The target was the HTH-type transcriptional regulator SarZ, a bacterial DNA-binding protein, in this form: MPEKPMLQTIAYLMVQVCRAHRNQASVVLAELGLHTGQEILLMHLWENDGLIQSELALLMEVEPPTLTKMLHRMEKVRLLERRRDEQDARSYRIYLTDKGRALFEPVTHVWNVQENRILTDLTLEEQLLFRRLLLQVRSNLT
The starting design was a 92-residue helical minibinder: GLEELKKKIFEHISRADDKVDEAEKFAKSLSGDEKEEVEALIKELEEVDDEYLEVYNIVAIYGGMTEDEVNKTLSELDKEYDKLDKRLKELQ

Backbone model:
Amino acid sequence: MPEKPMLQTIAYLMVQVCRAHRNQASVVLAELGLHTGQEILLMHLWENDGLIQSELALLMEVEPPTLTKMLHRMEKVRLLERRRDEQDARSYRIYLTDKGRALFEPVTHVWNVQENRILTDLTLEEQLLFRRLLLQVRSNLT
Amino acid sequence: GLEELKKKIFEHISRADDKVDEAEKFAKSLSGDEKEEVEALIKELEEVDDEYLEVYNIVAIYGGMTEDEVNKTLSELDKEYDKLDKRLKELQ
């Protein structure tokens, strides 16, 4: 089979999709006072408050020193706080503040609005297949 | 590649963090209008630091930004950083 032009490849389409998703997310998150990426960190804490800092770095796939800087900035704006782990003094646990907890509903709403936009004009069968194909592609690339 | 790009962005974040810490320490020695001016500068530096962190998050988490776009964005942020750094030096 002849090679596809780069602009017609699935790889290029993924670049375009990621850019569109990021742009839409950034605008709406800024209205909530969040910088891009902070919502992902909060999502992990909303699911499991009190995560060890090293576990959070693994979940986010972010380098530990960069996570430390992110946490410091989010702590300064009172979204979360770090507490030394009572059972292991070398570890920190990350806890939501009331402000960080209060963002759950508006961020969840925004995320679901975006999900619905992504799925517009897809049948249920197409949605299920799309998810399966994305998981396979992710596996192929990792 | 990606790891080198992430390391580059992290260096900018680290520099901005260090400058914020420097400015905060300096502000503690001040009072009145001079302290207020340095505190306003700290807020502007923190905004630039947040922008560097946002670029890192886009690269590491979301994707959709080319290396050329990252470099252009960093260059623009560096201009703002340099302006703020110069203002801080003039006050010190």
Every structure here was modelled, and every verdict on binding was inferred from those models; nothing was measured at the bench.

In the starting model, helices 1 and 2 of the binder did most of the work. On helix 1, the binder's Phe10 lay against the target's Pro65, Thr66 and Lys69, while Asp17 and Glu24 formed salt bridges with Lys69 and Lys76. On helix 2, Glu46 and Asp50 paired with the target's Lys76 and Arg73. Further along, Glu54 and Asn57 hydrogen-bonded around Thr36, Ile61 rested on Val62, and Tyr62 reached His21, Thr36 and Glu39. Two contacts came from beyond helix 2: the backbone of Gly64, in a loop, hydrogen-bonded to Arg22, and Glu69 on helix 3 paired with Arg19. One blemish was Glu3, which sat near the target's Glu63, like charge facing like. This design was the first template.

Trial 1 was F10Q, on helix 1. Judged against the template, F10Q was predicted to confer diminished binding to the target. Phe10 had covered Pro65, Thr66 and the Lys69 side chain; Gln10 kept only a hydrogen bond to Thr66. The likely reason is that one polar contact did not repay the lost hydrophobic surface. The template stood.

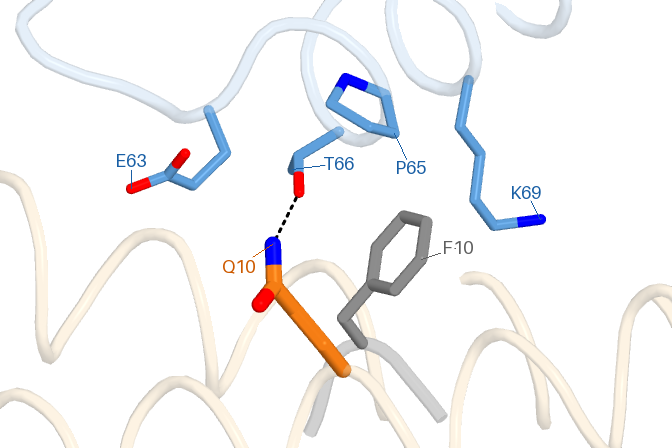
Close-up of F10Q, with the old side chain in gray, the new one in orange and the target's Glu63, Pro65, Thr66 and Lys69 in blue. Dashes in these pictures mark polar contacts in a single prediction; the discussion ignores those that don't recur across predictions.

Trial 2 was E46R, on helix 2. Relative to the template, E46R was predicted to make the design a poorer binder of the target. Glu46 had lain against Arg73 and formed a salt bridge with Lys76, whereas Arg46 brought a positive charge close to Lys76. Repulsion probably explains the loss, and Glu24's own salt bridge with Lys76 disappeared as well. The template was kept.

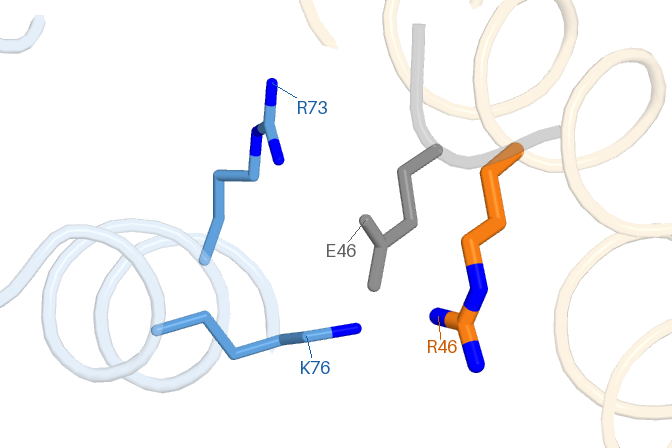
Close-up of E46R beside the target's Arg73 and Lys76.

Trial 3 joined F10K to E44R, a helix 2 position with no steady target contact. F10K+E44R — predicted call: much worse. Neither new side chain could be placed with confidence, so the model shows what was lost better than what replaced it. Lys10 would put a positive charge where Phe10 had met Lys69, a plausible cause, though the pair was never separated. The template did not change.

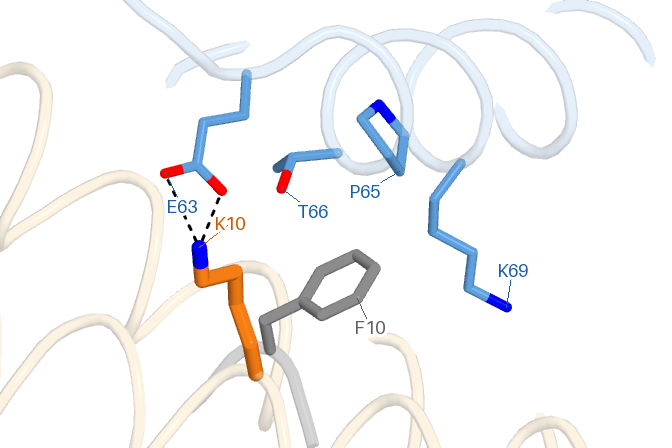
Close-up of F10K near the target's Glu63, Pro65, Thr66 and Lys69.

Trial 4 was F10H. With F10H applied, contact with the target was expected to weaken. His10 still touched Pro65 and Thr66 and added a hydrogen bond to Thr66, but it no longer reached Lys69. Histidine is aromatic, yet smaller and more polar than phenylalanine, which may be why it fell short. Elsewhere, Glu46 lost its contact with Arg73 and Gly64 its backbone hydrogen bond to Arg22. The template remained in place.

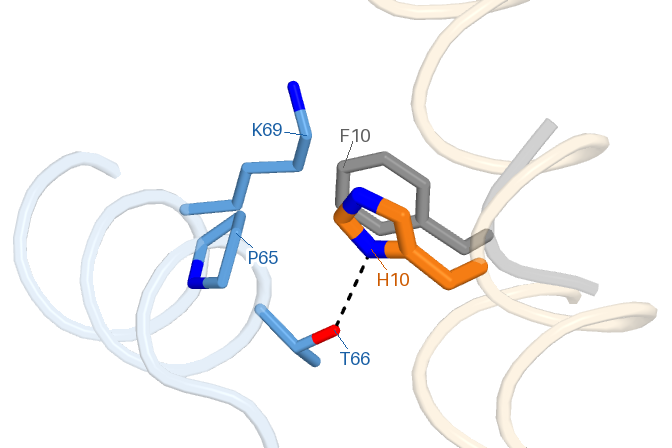
Close-up of F10H against the target's Pro65, Thr66 and Lys69.

Trial 5 paired two helix 2 mutations, E54D and I61L. The binder carrying E54D+I61L was predicted to bind more weakly than the template. Glu54 had hydrogen-bonded to both the side chain and the backbone of Thr36; the shorter Asp54 gave these up and formed a salt bridge with Arg73 instead. Leu61 moved from Val62 to Gly37 and Ile40. The lost hold on Thr36 may have mattered, but the trial cannot apportion blame between the two. The template carried on unaltered.

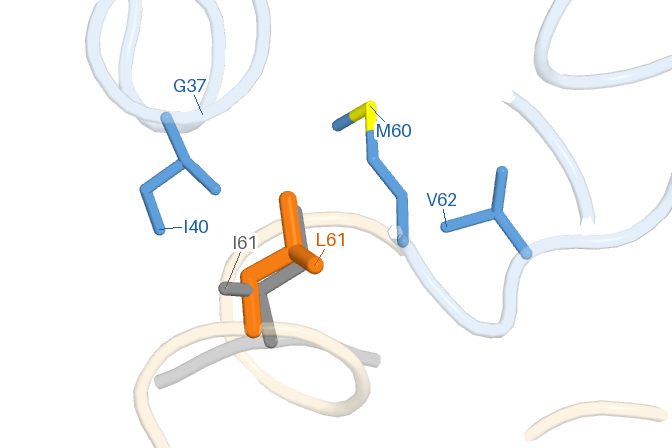
Close-up of I61L with the target's Gly37, Ile40, Met60 and Val62.

Trial 6 was I61D, alone. Judged against the template, I61D was predicted to confer greatly diminished binding to the target. Ile61 had rested on Val62, and no reliable placement emerged for Asp61. A charged side chain probably pays a high price for sitting beside a hydrophobic residue such as Val62. The template was retained.

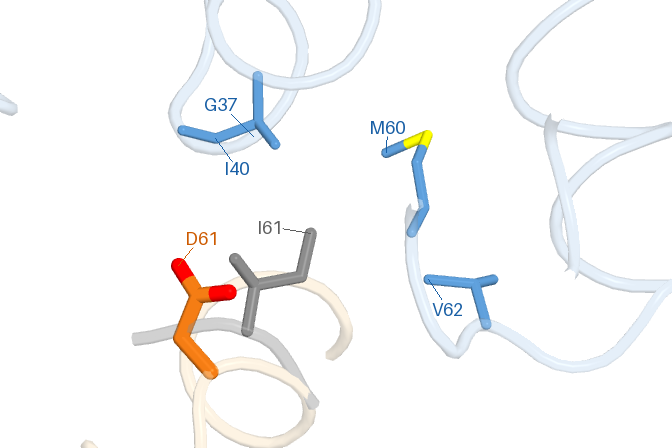
Close-up of I61D, laid onto the earlier design's pose, with the target's Gly37, Ile40, Met60 and Val62.

Trial 7 combined two helix 1 mutations, E3Q and S14R. Relative to the template, E3Q+S14R was predicted to make the design a poorer binder of the target. Gln3 removed the like charge near Glu63 but made only slight contact there. Ser14 had grazed Lys69, and Arg14 found no steady partner. Asp49 gained salt bridges with Lys69 and Arg73, while Phe10 lost its contact with Lys69 and Glu24 its salt bridge with Lys76. An added positive charge near Lys69 may have been unhelpful, but the two mutations were not tested apart. The template was unchanged.

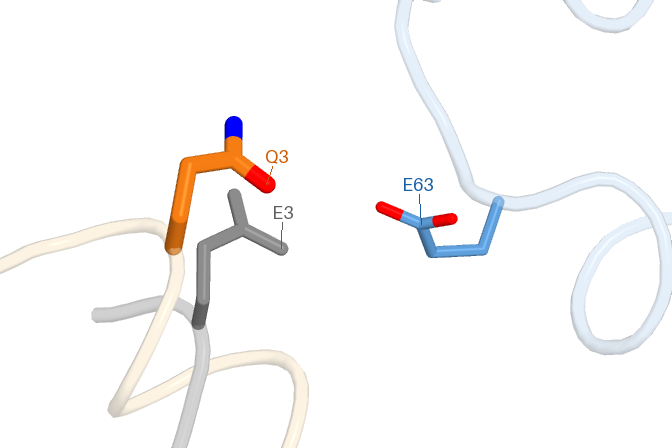
Close-up of E3Q beside the target's Glu63.

Trial 8 was N57F, in the middle of helix 2. N57F — predicted call: better. Asn57 had hydrogen-bonded to the backbone of Thr36 and touched Thr36, Gly37 and Met70. Phe57 gave up that hydrogen bond and instead spread over Gly37, Met60, Val62, Thr66 and Met70. The larger hydrophobic contact probably outweighed the lost polar one. N57F was carried forward in the new template.

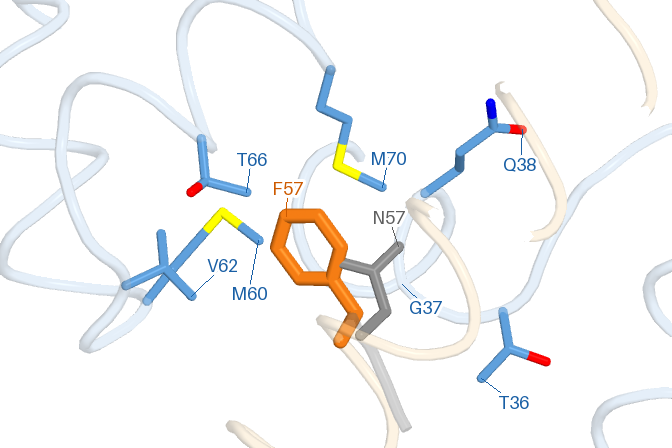
Close-up of N57F among the target's Thr36, Gly37, Gln38, Met60, Val62, Thr66 and Met70.

Trial 9 joined I13M on helix 1 to E46W on helix 2. With I13M+E46W applied, contact with the target was expected to weaken. Met13 kept the contact with Lys69 that Ile13 had made. Trp46 lay against Arg73 and Lys76 but could not replace Glu46's salt bridges with them. Losing that negative charge is the likelier cause, though the mutations came together. The template from trial 8 stood.

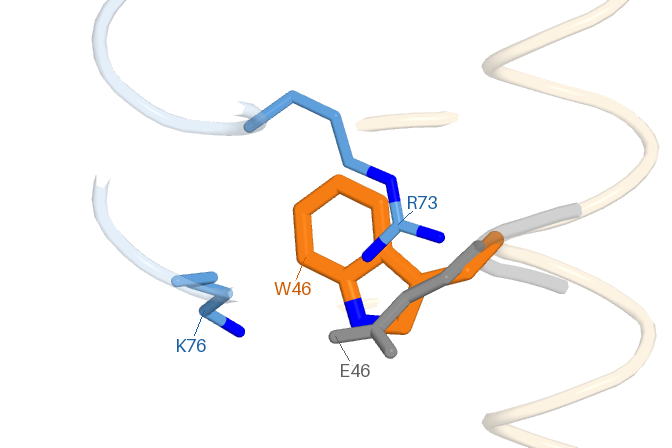
Close-up of E46W beside the target's Arg73 and Lys76.

Trial 10 combined F10E with E54Q. The binder carrying F10E+E54Q was predicted to bind more weakly than the template. Glu10 exchanged Phe10's broad contact for a hydrogen bond to Thr66. Gln54 hydrogen-bonded to His35 but lost Glu54's contacts with Thr36. The smaller hydrophobic surface at position 10 probably contributed; how much position 54 added is unknown. The template was not replaced.

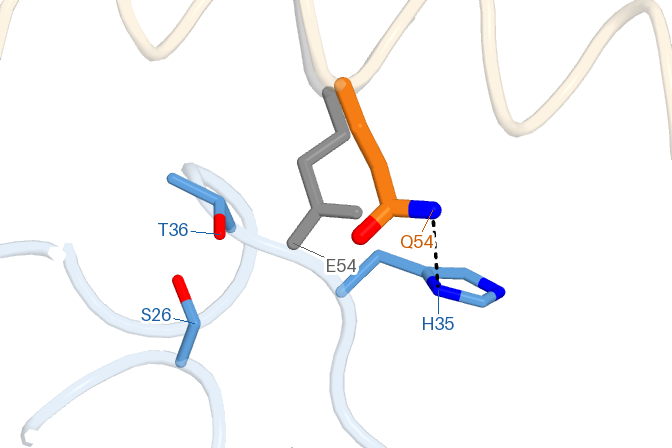
Close-up of E54Q near the target's Ser26, His35 and Thr36.

Trial 11 was F10Y, alone. Judged against the template, F10Y was predicted to confer no real change in binding to the target. Tyr10 touched the same Pro65, Thr66 and Lys69 as Phe10 had. Tyrosine keeps the aromatic ring, which probably explains the near tie. With no gain to bank, the template kept Phe10.

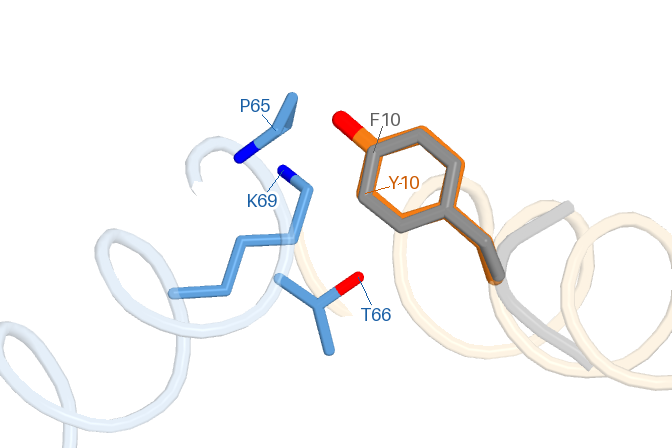
Close-up of F10Y against the target's Pro65, Thr66 and Lys69.

Trial 12 tried F10Y again, now with M65I in the loop after helix 2. Relative to the template, F10Y+M65I was predicted to make the design a better binder of the target. Tyr10 repeated its earlier contacts, and Ile65, like Met65, only grazed Arg22. Since F10Y alone had made no real difference, the gain seems to depend on M65I, but the contacts do not show why. Both mutations entered the template.

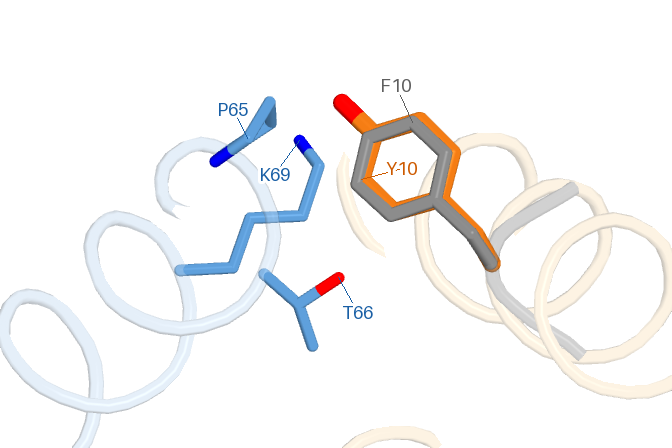
Close-up of F10Y, from the trial with M65I, against the target's Pro65, Thr66 and Lys69.

Trial 13 was D49L, on helix 2. D49L — predicted call: better. Asp49 had made only marginal contact with Arg73, while Leu49 lay firmly against it. Leucine probably gained contact with the nonpolar part of the arginine side chain, at little cost because Asp49 had held no salt bridge in the template. D49L joined the template.

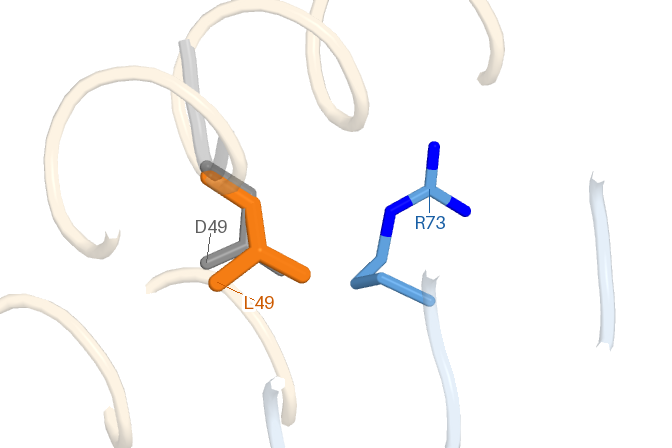
Close-up of D49L beside the target's Arg73.

Trial 14 paired F57L with G64L. With F57L+G64L applied, contact with the target was expected to weaken. Leu57 kept Gly37 and Met70 but lost Met60, Val62 and Thr66. Leu64 touched Cys18, while the backbone hydrogen bond from Gly64 to Arg22 was gone. Leucine's smaller side chain probably covers less than phenylalanine's, though G64L may share the blame. The template held.

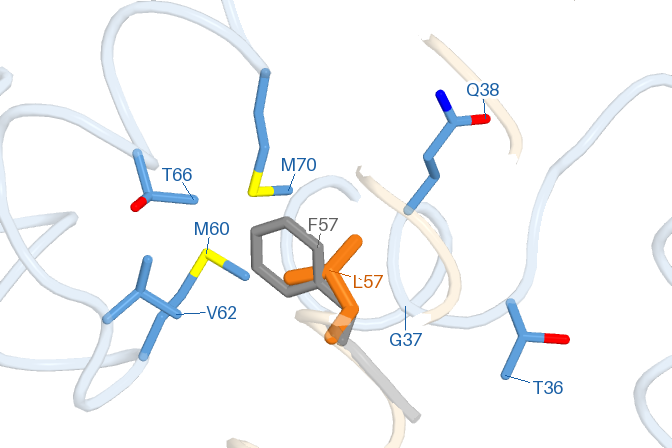
Close-up of F57L among the target's Thr36, Gly37, Gln38, Met60, Val62, Thr66 and Met70.

Trial 15 combined E54L with I61F. The binder carrying E54L+I61F was predicted to bind far more weakly than the template. Leu54 still touched Thr36 but had no hydrogen bonds to offer it, and Phe61 kept Ile40 but lost Val62. Lost polar contacts at position 54 and a poorer fit at 61 may both have counted; the trial cannot divide them. The template stayed put.

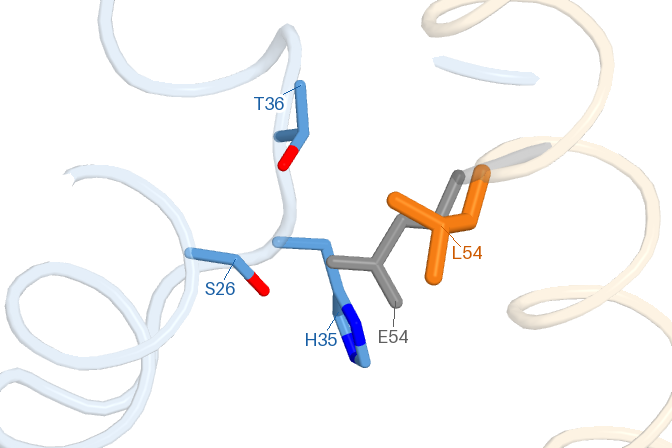
Close-up of E54L near the target's Ser26, His35 and Thr36.

Trial 16 was L53F, on helix 2. Judged against the template, L53F was predicted to confer diminished binding to the target. Phe53 touched the same Lys69, Met70 and Arg73 as Leu53, so its own contacts do not explain the result. Around it, Leu49 lost Arg73 and Phe57 lost Thr66, perhaps because the bulkier ring disturbed its neighbours. The template was left alone.

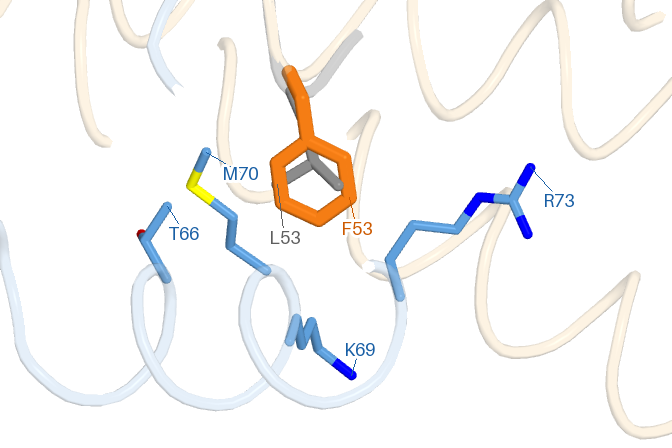
Close-up of L53F with the target's Thr66, Lys69, Met70 and Arg73.

Trial 17 joined I58H, on helix 2, to G64D, in the loop. Relative to the template, I58H+G64D was predicted to make the design a poorer binder of the target. His58 still touched Arg22 and Thr36, and Asp64 formed a salt bridge with Arg22 in place of Gly64's backbone hydrogen bond. Leu53 lost Lys69 and Phe57 lost Thr66. The new salt bridge evidently did not compensate, but the contacts leave the cause open. The template again stood.

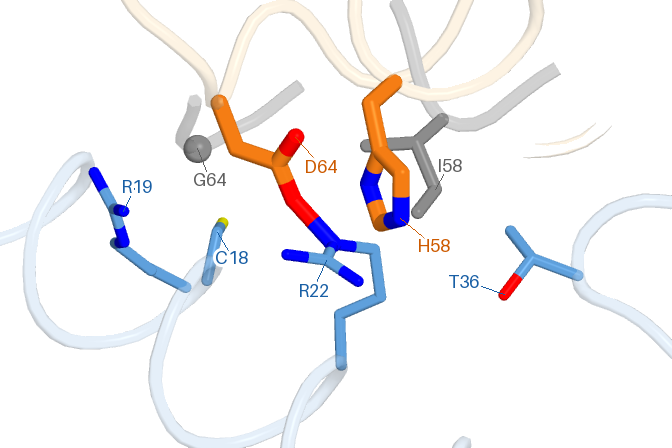
Close-up of I58H+G64D with the target's Cys18, Arg19, Arg22 and Thr36.

The best design was therefore the template from trial 13, carrying F10Y, D49L, N57F and M65I, and it was predicted to bind far better than the starting design: GLEELKKKIYEHISRADDKVDEAEKFAKSLSGDEKEEVEALIKELEEVLDEYLEVYFIVAIYGGITEDEVNKTLSELDKEYDKLDKRLKELQ

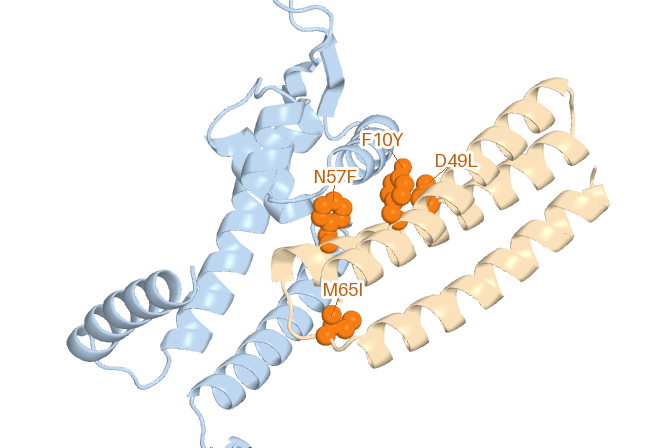
The whole final complex, with the target in pale blue, the binder in pale orange and the side chains that differ from the start as orange spheres.

Taken together, the predictions favor a binder that sets hydrophobic side chains among acidic ones. Position 10 wants a large aromatic, Phe or Tyr, over Pro65, Thr66 and Lys69; Gln and His did worse alone, and Lys and Glu did worse in pairs. Position 57 favors Phe over Asn in the pocket lined by Gly37, Met60, Val62, Thr66 and Met70, and Leu looked too small, though it was tested only alongside G64L. Position 61 should stay Ile: Asp was very costly, and Leu and Phe came out worse in combinations. Leu suits position 53 better than Phe, and position 49 better than Asp.

Around Lys69, Arg73 and Lys76, the target calls for negative charge, supplied by Asp17, Glu24, Glu46 and Asp50. Arg at position 46 was unfavorable, and Trp did no better in its pair. Glu54 is best kept for its hydrogen bonds to Thr36, since every trial that replaced it fared worse, always with a second mutation present. Gly64 also looks worth keeping, with the same caution. Ile65 appears helpful for reasons the contacts do not reveal. What to avoid, above all, is added positive charge facing the target's lysines and arginines, and polar or charged groups where Tyr10 and Ile61 meet its hydrophobic surface.